The target was a carrier domain-containing protein from Streptomyces, possibly a single domain of it.

Target sequence: MEYLGATVEELRELPPHEFRKAVEALVAQEFRTALYMTEDEELPLDVGFFDLGLTSLRLSDIKQVLETRLQQEIDIAVLFRRPTVGQLIDYLSGE

Starting nanobody (VHH), numbered sequentially along the chain: QVQLQESGGGLVQAGGSLRLSCAASRSISSFLLINWYRQPPGMQRELVATIMREDITYYADSVKGRFTISRDRARNTVYLQMNSLKPEDTGVYYCNALRDNGEGGGVDDYWGQGTQVTVSS

The predicted pose of the binder on its target:
């Protein structure tokens, strides 16, 4: 299944577990890009964003891209309250 | 342990301006970010503006170009300048601050009591 090319309307029609997989793929893509990771590298899901080496500016950029792709405003404070990739996926998936 | 006190709310006509203040009981230089949220009547609370420790700002789309967040570190106060106010800006405005709790990405989350803003047509 190719989630990275899907429209927001296509994503919103997915069953809940498939929507979560789509969110996982989109979020992982943006964080791998920001961290200069290859697709072969495992993206830590339980490490804090600043411990991964991200800055507040970089997080703001990631937020903006995710908002565009999901057509959903993301509260910037969520990235500080729930500061791991796993927590962000949970938030965006409605969990 | 940290107290936030909002002030500056009130009644104003559409097109008018207000400046909200949020005074903190501790140095605002220690906070990762300070936010203004608002709760319109009968609606959920929504983020309005953010200022980060690095002085990077963020605004909700609905207020961009009209609202400005700023701070005065000497007075431990964050401001929200609200210009070109519209009736849809009506709501209770809350100051919120997130402080690094020293646990590798954990934060302490502080809220003020809120100040009412009412914009009449």
């Amino acid at each position: 299944m190719e989630y990275l090319g899907a429209t927001v309307e296509e994503l919103r029609e997915l069953p809940p577990h498939e929507f979560r997989k789509a969110v996982e793929a989109l979020v992982a893509q943006e964080f791998r890009t920001a961290l200069y990771m290859t697709e072969d590298e495992e993206l830590p899901l339980d490490v804090g964003f600043f411990d991964l080496g991200l800055t507040s500016l970089r997080l703001s950029d990631i937020k903006q891209v995710l908002e565009t792709r999901l057509q959903q405003e993301i509260d910037i404070a969520v990235l500080f309250r729930r500061p791991t990739v796993g927590q962000l996926i949970d938030y965006l998936s409605g969990e | 342990q940290v107290q936030l006190q909002e002030s500056g709310g009130g009644l104003v006509q559409a097109g008018g301006s207000l400046r909200l203040s949020c005074a903190a009981s501790r140095s605002i230089s220690s906070f990762l970010l300070i936010n203004w949220y608002r709760q319109p009547p009968g609606m959920q609370r929504e983020l309005v503006a953010t200022i980060m420790r690095e002085d990077i700002t963020y605004y909700a789309d609905s207020v961009k170009g009209r609202f400005t967040i700023s701070r005065d570190r000497a007075r431990n106060t964050v401001y929200l300048q609200m210009n070109s106010l519209k009736p849809e800006d009506t709501g209770v405005y809350y100051c919120n601050a997130l402080r690094d709790n020293g646990e590798g990405g954990g934060v302490d989350d502080y809220w003020g009591q809120g100040t009412q803003v009412t914009v009449s047509s």

All structures and binding effects described here were inferred by computation, and none was observed experimentally.

The first mutant carried G105->N in the nanobody's CDR3, where the glycine had grazed target F80 and P83. Predicted affinity for the target after this edit was essentially unchanged. The asparagine made only slight contact with target P83, so its amide apparently found no partner in this model. The starting sequence remained the working design.

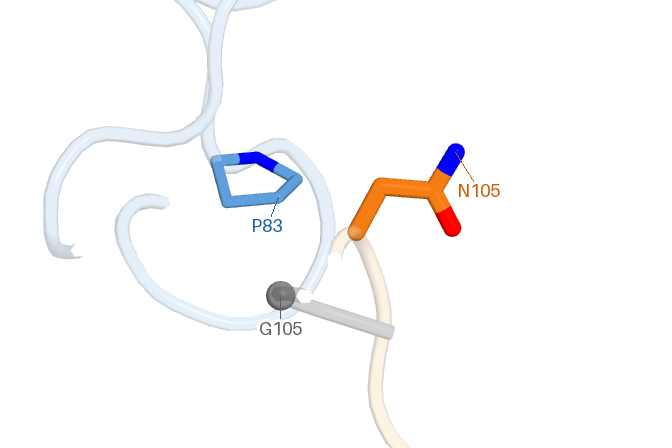
G105->N beside target P83, with the old side chain in gray, the new one in orange and target residues in blue. Throughout, dashed lines are the polar contacts of just the one model drawn; a bond that most other predictions lack is treated as absent in the text.

Y58->F removed the hydroxyl from a CDR2 tyrosine that lay against target K63. Its predicted effect was to strengthen binding. The phenylalanine packed against target S60, K63, Q64 and I76, although binder M52 lost its contact with I76. Without a hydroxyl to accommodate, the ring probably settled more fully against the isoleucine and the aliphatic parts of the neighboring helical side chains. This mutant became the working design.

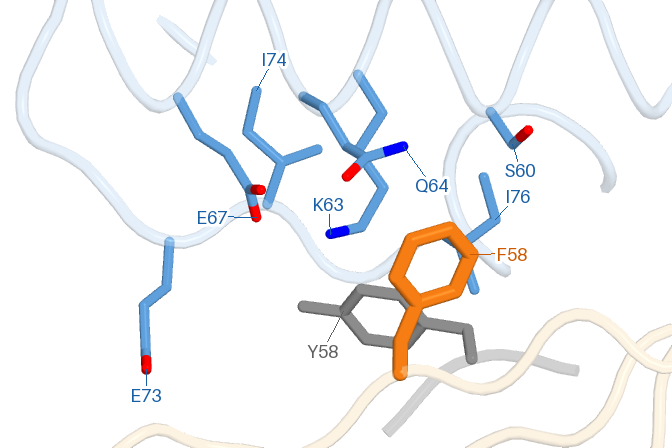
Y58->F with target S60, K63, Q64, I76 and nearby residues.

L32->Q/F58->L changed a CDR1 leucine that rested on target F80, together with the newly installed ring. When introduced into the working design, the pair was predicted to impair binding severely. Q32 still reached target F80, but L58 retained only I76, giving up S60, K63 and Q64. Binder M52 shifted from target S60 to I76. Leucine may have been too small to span the ring's site, though a cost from the polar glutamine could not be excluded.

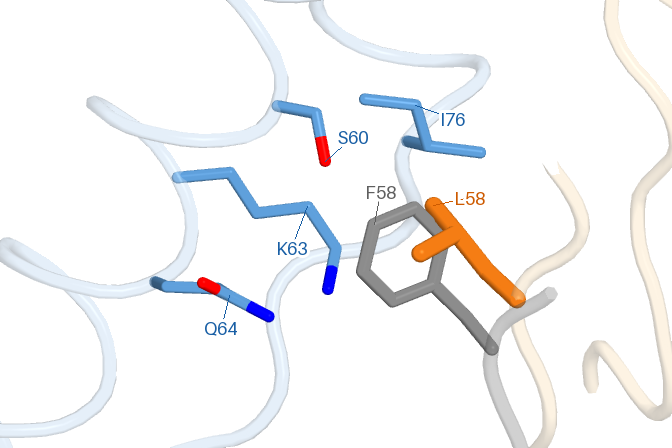
F58->L with target S60, K63, Q64 and I76.

In L33->M/G104->Y, the CDR1 leucine had packed against target I76, A77 and F80, while the CDR3 glycine had only brushed target D51. Due to these edits, the modelled interaction was undermined. M33 kept the leucine's partners, and Y104 found no stable contact. Binder M52 gained target F80 but lost S60, and binder F58 lost target Q64. A more flexible chain at 33 or unused bulk at 104 could have been responsible.

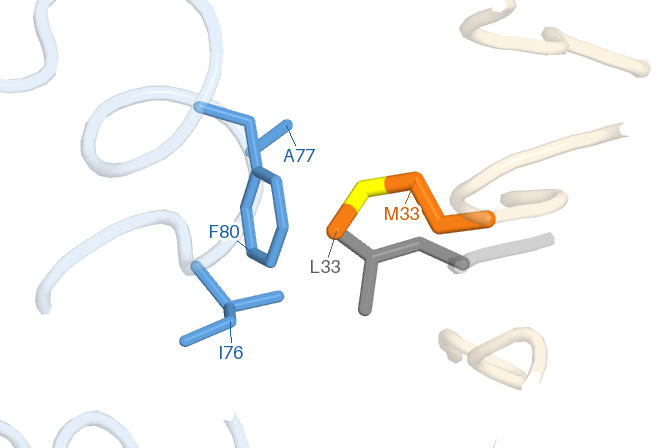
L33->M with target I76, A77 and F80.

L33->H/V107->S replaced the same leucine and a CDR3 valine that lay on target F80. Compared with the working design, the mutant was predicted to bind far more weakly. No reliable pose was obtained, so new contacts could not be assigned. Both edits put polar groups where aliphatic side chains had covered target F80, which plausibly left that hydrophobic patch poorly matched.

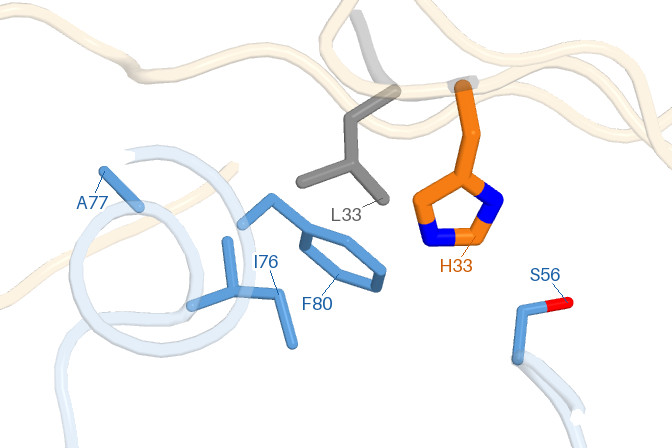
L33->H with target S56, I76, A77 and F80.

L33->A/F58->L shrank the side chains on two sides of target I76, where L33 had also met A77 and F80, and F58 had met S60, K63 and Q64. Computed affinity after these edits was greatly reduced. The mutant could not be placed on the target with confidence. Both replacements were nonpolar, suggesting that size and shape mattered here as well as hydrophobicity, although their separate costs were unknown.

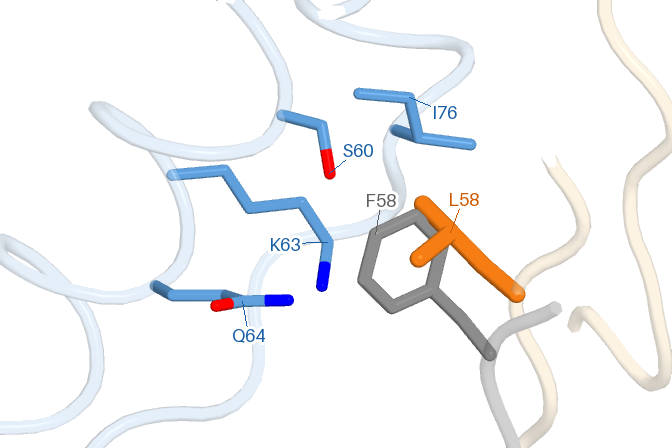
F58->L with target S60, K63, Q64 and I76.

F58->H/D109->S altered the ring lying against target S60, K63, Q64 and I76, along with a CDR3 aspartate that formed a salt bridge with target R81. What this did to predicted binding was to weaken it sharply. Again, the modelled arrangement was too uncertain to interpret. Histidine is smaller and more polar than phenylalanine, and serine cannot balance an arginine's charge, so either edit might have removed an anchor.

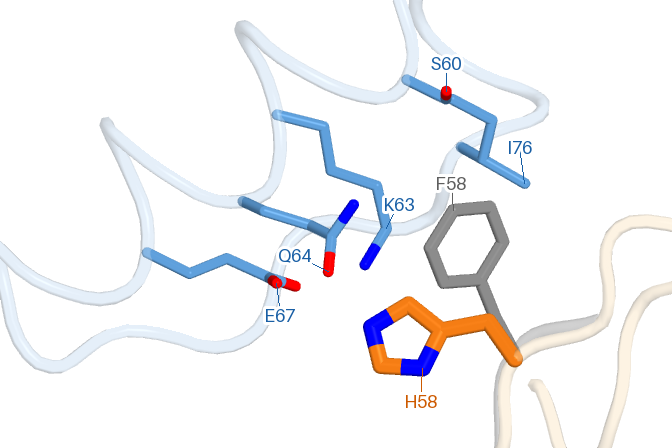
F58->H with target S60, K63, Q64, E67 and I76, the mutant superposed on the working design's pose.

T50->Y enlarged a CDR2 threonine that sat against target I76. On its own, this edit was predicted to impair binding severely. The tyrosine still touched I76, but binder Y37 lost its hydrogen bond to target R81, binder L47 lost target D75, and binder M52 lost target S60. Such scattered losses suggested that the ring was too large for this position and displaced the surrounding binding surface.

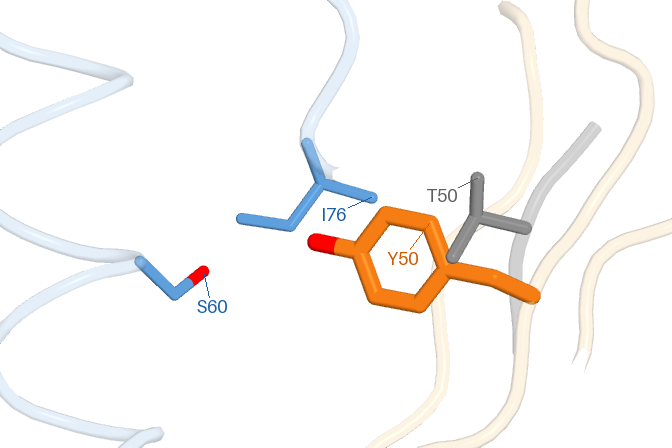
T50->Y with target S60 and I76.

I34->M/G105->N paired a CDR1 edit with the CDR3 asparagine tried earlier. Neither original residue held a stable target contact in the working design. Due to the two edits, the modelled interaction was reinforced. M34 made no lasting contact either, but N105 now packed against target G48 and P83 and hydrogen-bonded to D51 and to the backbone of F49 and F50. Its amide, which can both donate and accept hydrogen bonds, appeared well suited to this exposed start of a helix.

Because G105->N alone had been neutral in the starting sequence, the gain could not be credited to it outright. M34 or the previously adopted F58 may have helped to position the loop. Both edits were carried forward.

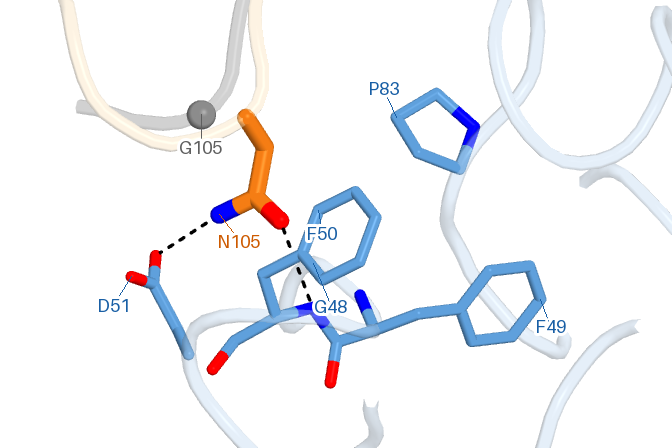
G105->N with target G48, F49, F50, D51 and P83.

N35->T/G104->A changed an asparagine at the end of CDR1 that skimmed target A77, and a CDR3 glycine with no persistent contact. Against the working design, predicted binding was stronger. T35 still only skimmed A77, and A104 lightly touched target D51. Packing on target E73 passed from binder D61 to L47, while binder L33 lost target I76. These small shifts did not explain the gain, though alanine might have stiffened the loop beside N105. The mutant became the working design.

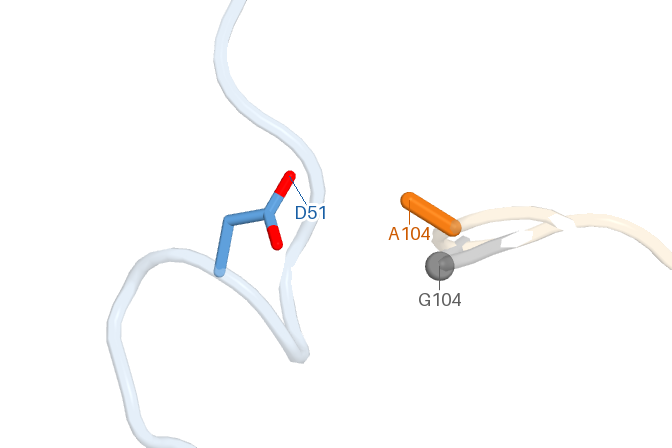
G104->A beside target D51.

E54->F replaced a CDR2 glutamate that had hydrogen-bonded to target S56 in the starting model and now made only marginal contact with it. Predicted affinity after this edit was greatly reduced. The phenylalanine found no stable partner, binder M52 lost target S56 and S60, and packing on target E73 reverted from binder L47 to D61. An exposed ring at this polar edge may have disturbed CDR2 while burying nothing in return.

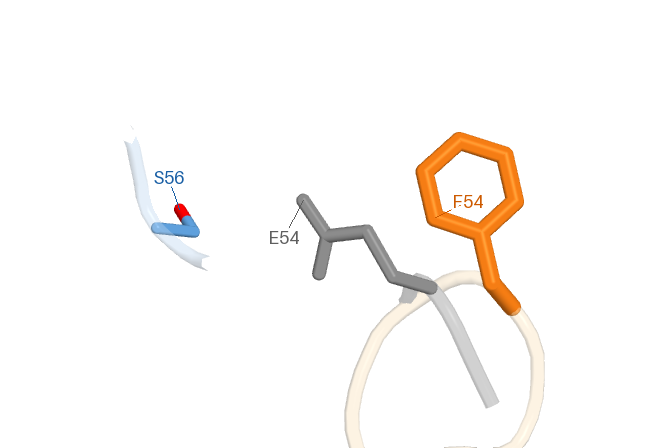
E54->F beside target S56.

F58->K/L98->E put charges in place of the ring spanning target S60, K63, Q64 and I76 and a CDR3 leucine that packed on target A77, F80 and R81. The computed effect was to weaken binding drastically. No dependable model of the complex emerged. The lysine would have lain near target K63, risking repulsion, and any attraction between the glutamate and target R81 probably could not repay the loss of nonpolar packing.

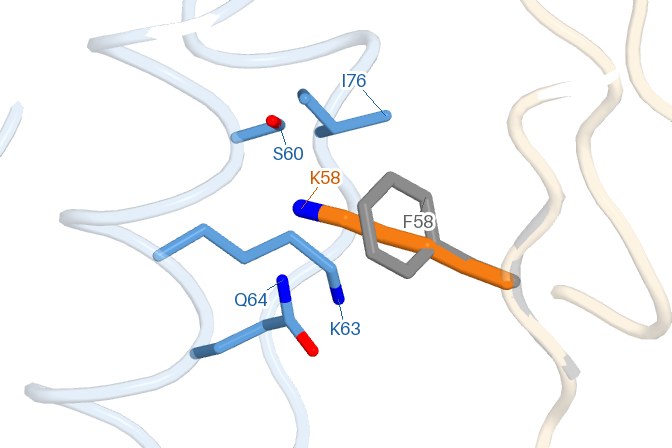
F58->K with target S60, K63, Q64 and I76, the mutant superposed on the working design's pose.

L32->M exchanged the CDR1 leucine resting on target F80 for a longer, unbranched side chain. When introduced into the working design, it had no appreciable effect on predicted binding. The methionine kept F80 and also reached target F50. The position evidently tolerated another hydrophobic residue, with the added contact perhaps offset by greater flexibility. L32 was retained.

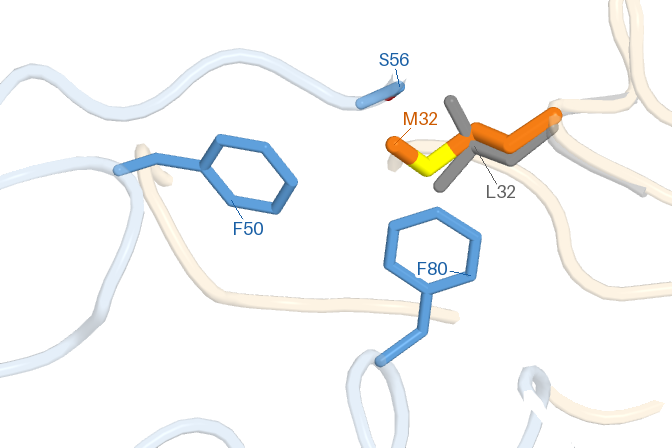
L32->M with target F50, S56 and F80.

F58->Y restored the hydroxyl to the ring that lay against target S60, K63, Q64 and I76. Due to this reversion, the predicted interaction was undermined. The tyrosine hydrogen-bonded to S60 and kept the other partners, but binder M52 lost target S60 and binder L47 lost target E73. The new bond apparently did not compensate for desolvating the hydroxyl and disturbing nearby packing, in agreement with the earlier preference for phenylalanine.

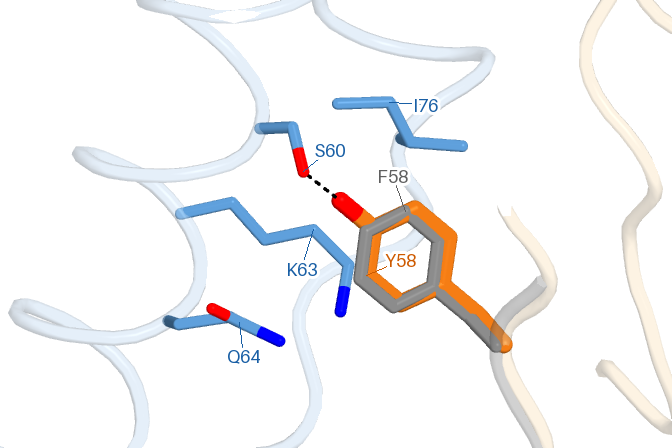
F58->Y with target S60, K63, Q64 and I76.

V107->I/D109->T changed the CDR3 valine on target F80 and the aspartate paired with target R81. Relative to the working design, modelled binding was weaker. I107 and T109 kept only glancing contact with those partners. The salt bridge disappeared, as did the hydrogen bonds from binder Y37 and N96 to R81, and binder N105 lost target G48. The aspartate may have held the arginine in place for its other partners, although the isoleucine could also have shifted the loop.

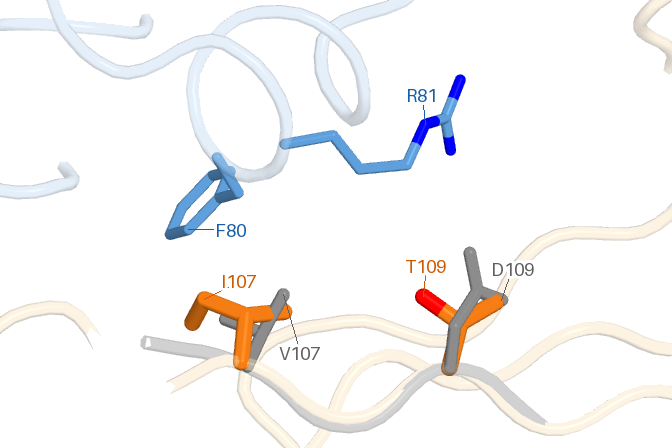
V107->I/D109->T with target F80 and R81.

T35->N/N105->G reversed two adopted edits. T35 had lightly touched target A77, whereas N105 had packed on target G48, F50 and P83 and hydrogen-bonded to D51 and the F50 backbone. Computed affinity after the double reversion was greatly reduced. N35 remained just in touch with A77, but G105 merely grazed target D51, F80 and P83, and binder D61 again replaced L47 against target E73. Loss of the hydrogen bonds at 105 was the most visible explanation, though position 35 may have contributed.

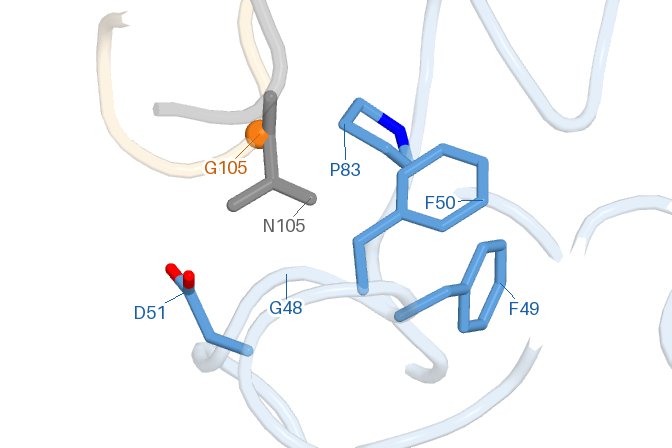
N105->G with target G48, F49, F50, D51 and P83.

E54->Y/N105->L replaced the glutamate at the fringe of target S56 and the asparagine bonded to target D51 and the F50 backbone. Their predicted effect was to weaken binding severely. The mutant yielded no trustworthy pose. Leucine resembles asparagine in size but has no side-chain hydrogen-bonding groups, and an aromatic residue at 54 had already been costly alone, so both edits were plausible causes.

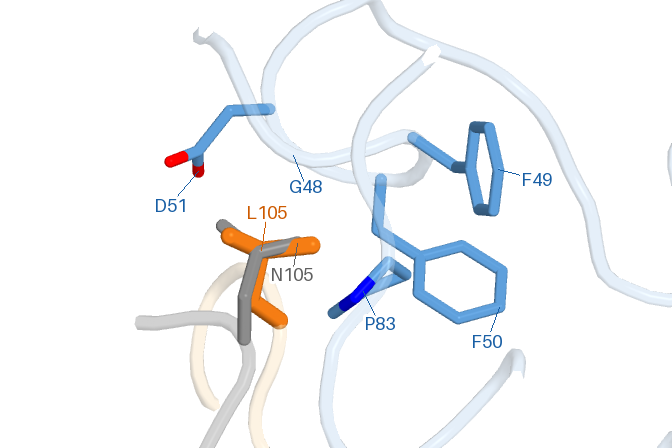
N105->L with target G48, F49, F50, D51 and P83.

The best design overall carried I34->M/N35->T/Y58->F/G104->A/G105->N. It had a confidently modelled interface and was predicted to bind far better than the starting nanobody.

Final sequence: QVQLQESGGGLVQAGGSLRLSCAASRSISSFLLMTWYRQPPGMQRELVATIMREDITFYADSVKGRFTISRDRARNTVYLQMNSLKPEDTGVYYCNALRDNGEANGVDDYWGQGTQVTVSS

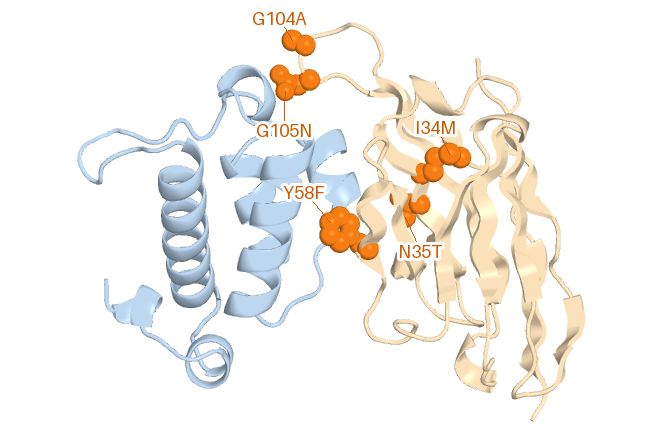
The final complex, with the target in pale blue, the nanobody in pale orange and side chains that differ from the start as orange spheres.

Taken together, the predictions favored close nonpolar coverage of target I76, A77 and F80, supplied by binder L32, L33, T50, M52, L98 and V107, with methionine also acceptable at 32. At binder position 58, facing target S60, K63, Q64 and I76, phenylalanine was preferred to tyrosine. On the polar side, the models favored an acidic residue at 109, supported by Y37 and N96, around target R81, while framework Y37 and L47 covered target D75. They also favored asparagine at 105 against target D51 and the F50 backbone, in a design that included M34, T35, F58 and A104.

The clearest things to avoid, each predicted to be costly as a single edit, were a bulky ring in place of binder T50 or E54 and a hydroxyl on the ring at 58. Combined edits further argued against shrinking the hydrophobic contact residues, making them polar or charged, or removing the side chains that paired with target R81 and D51.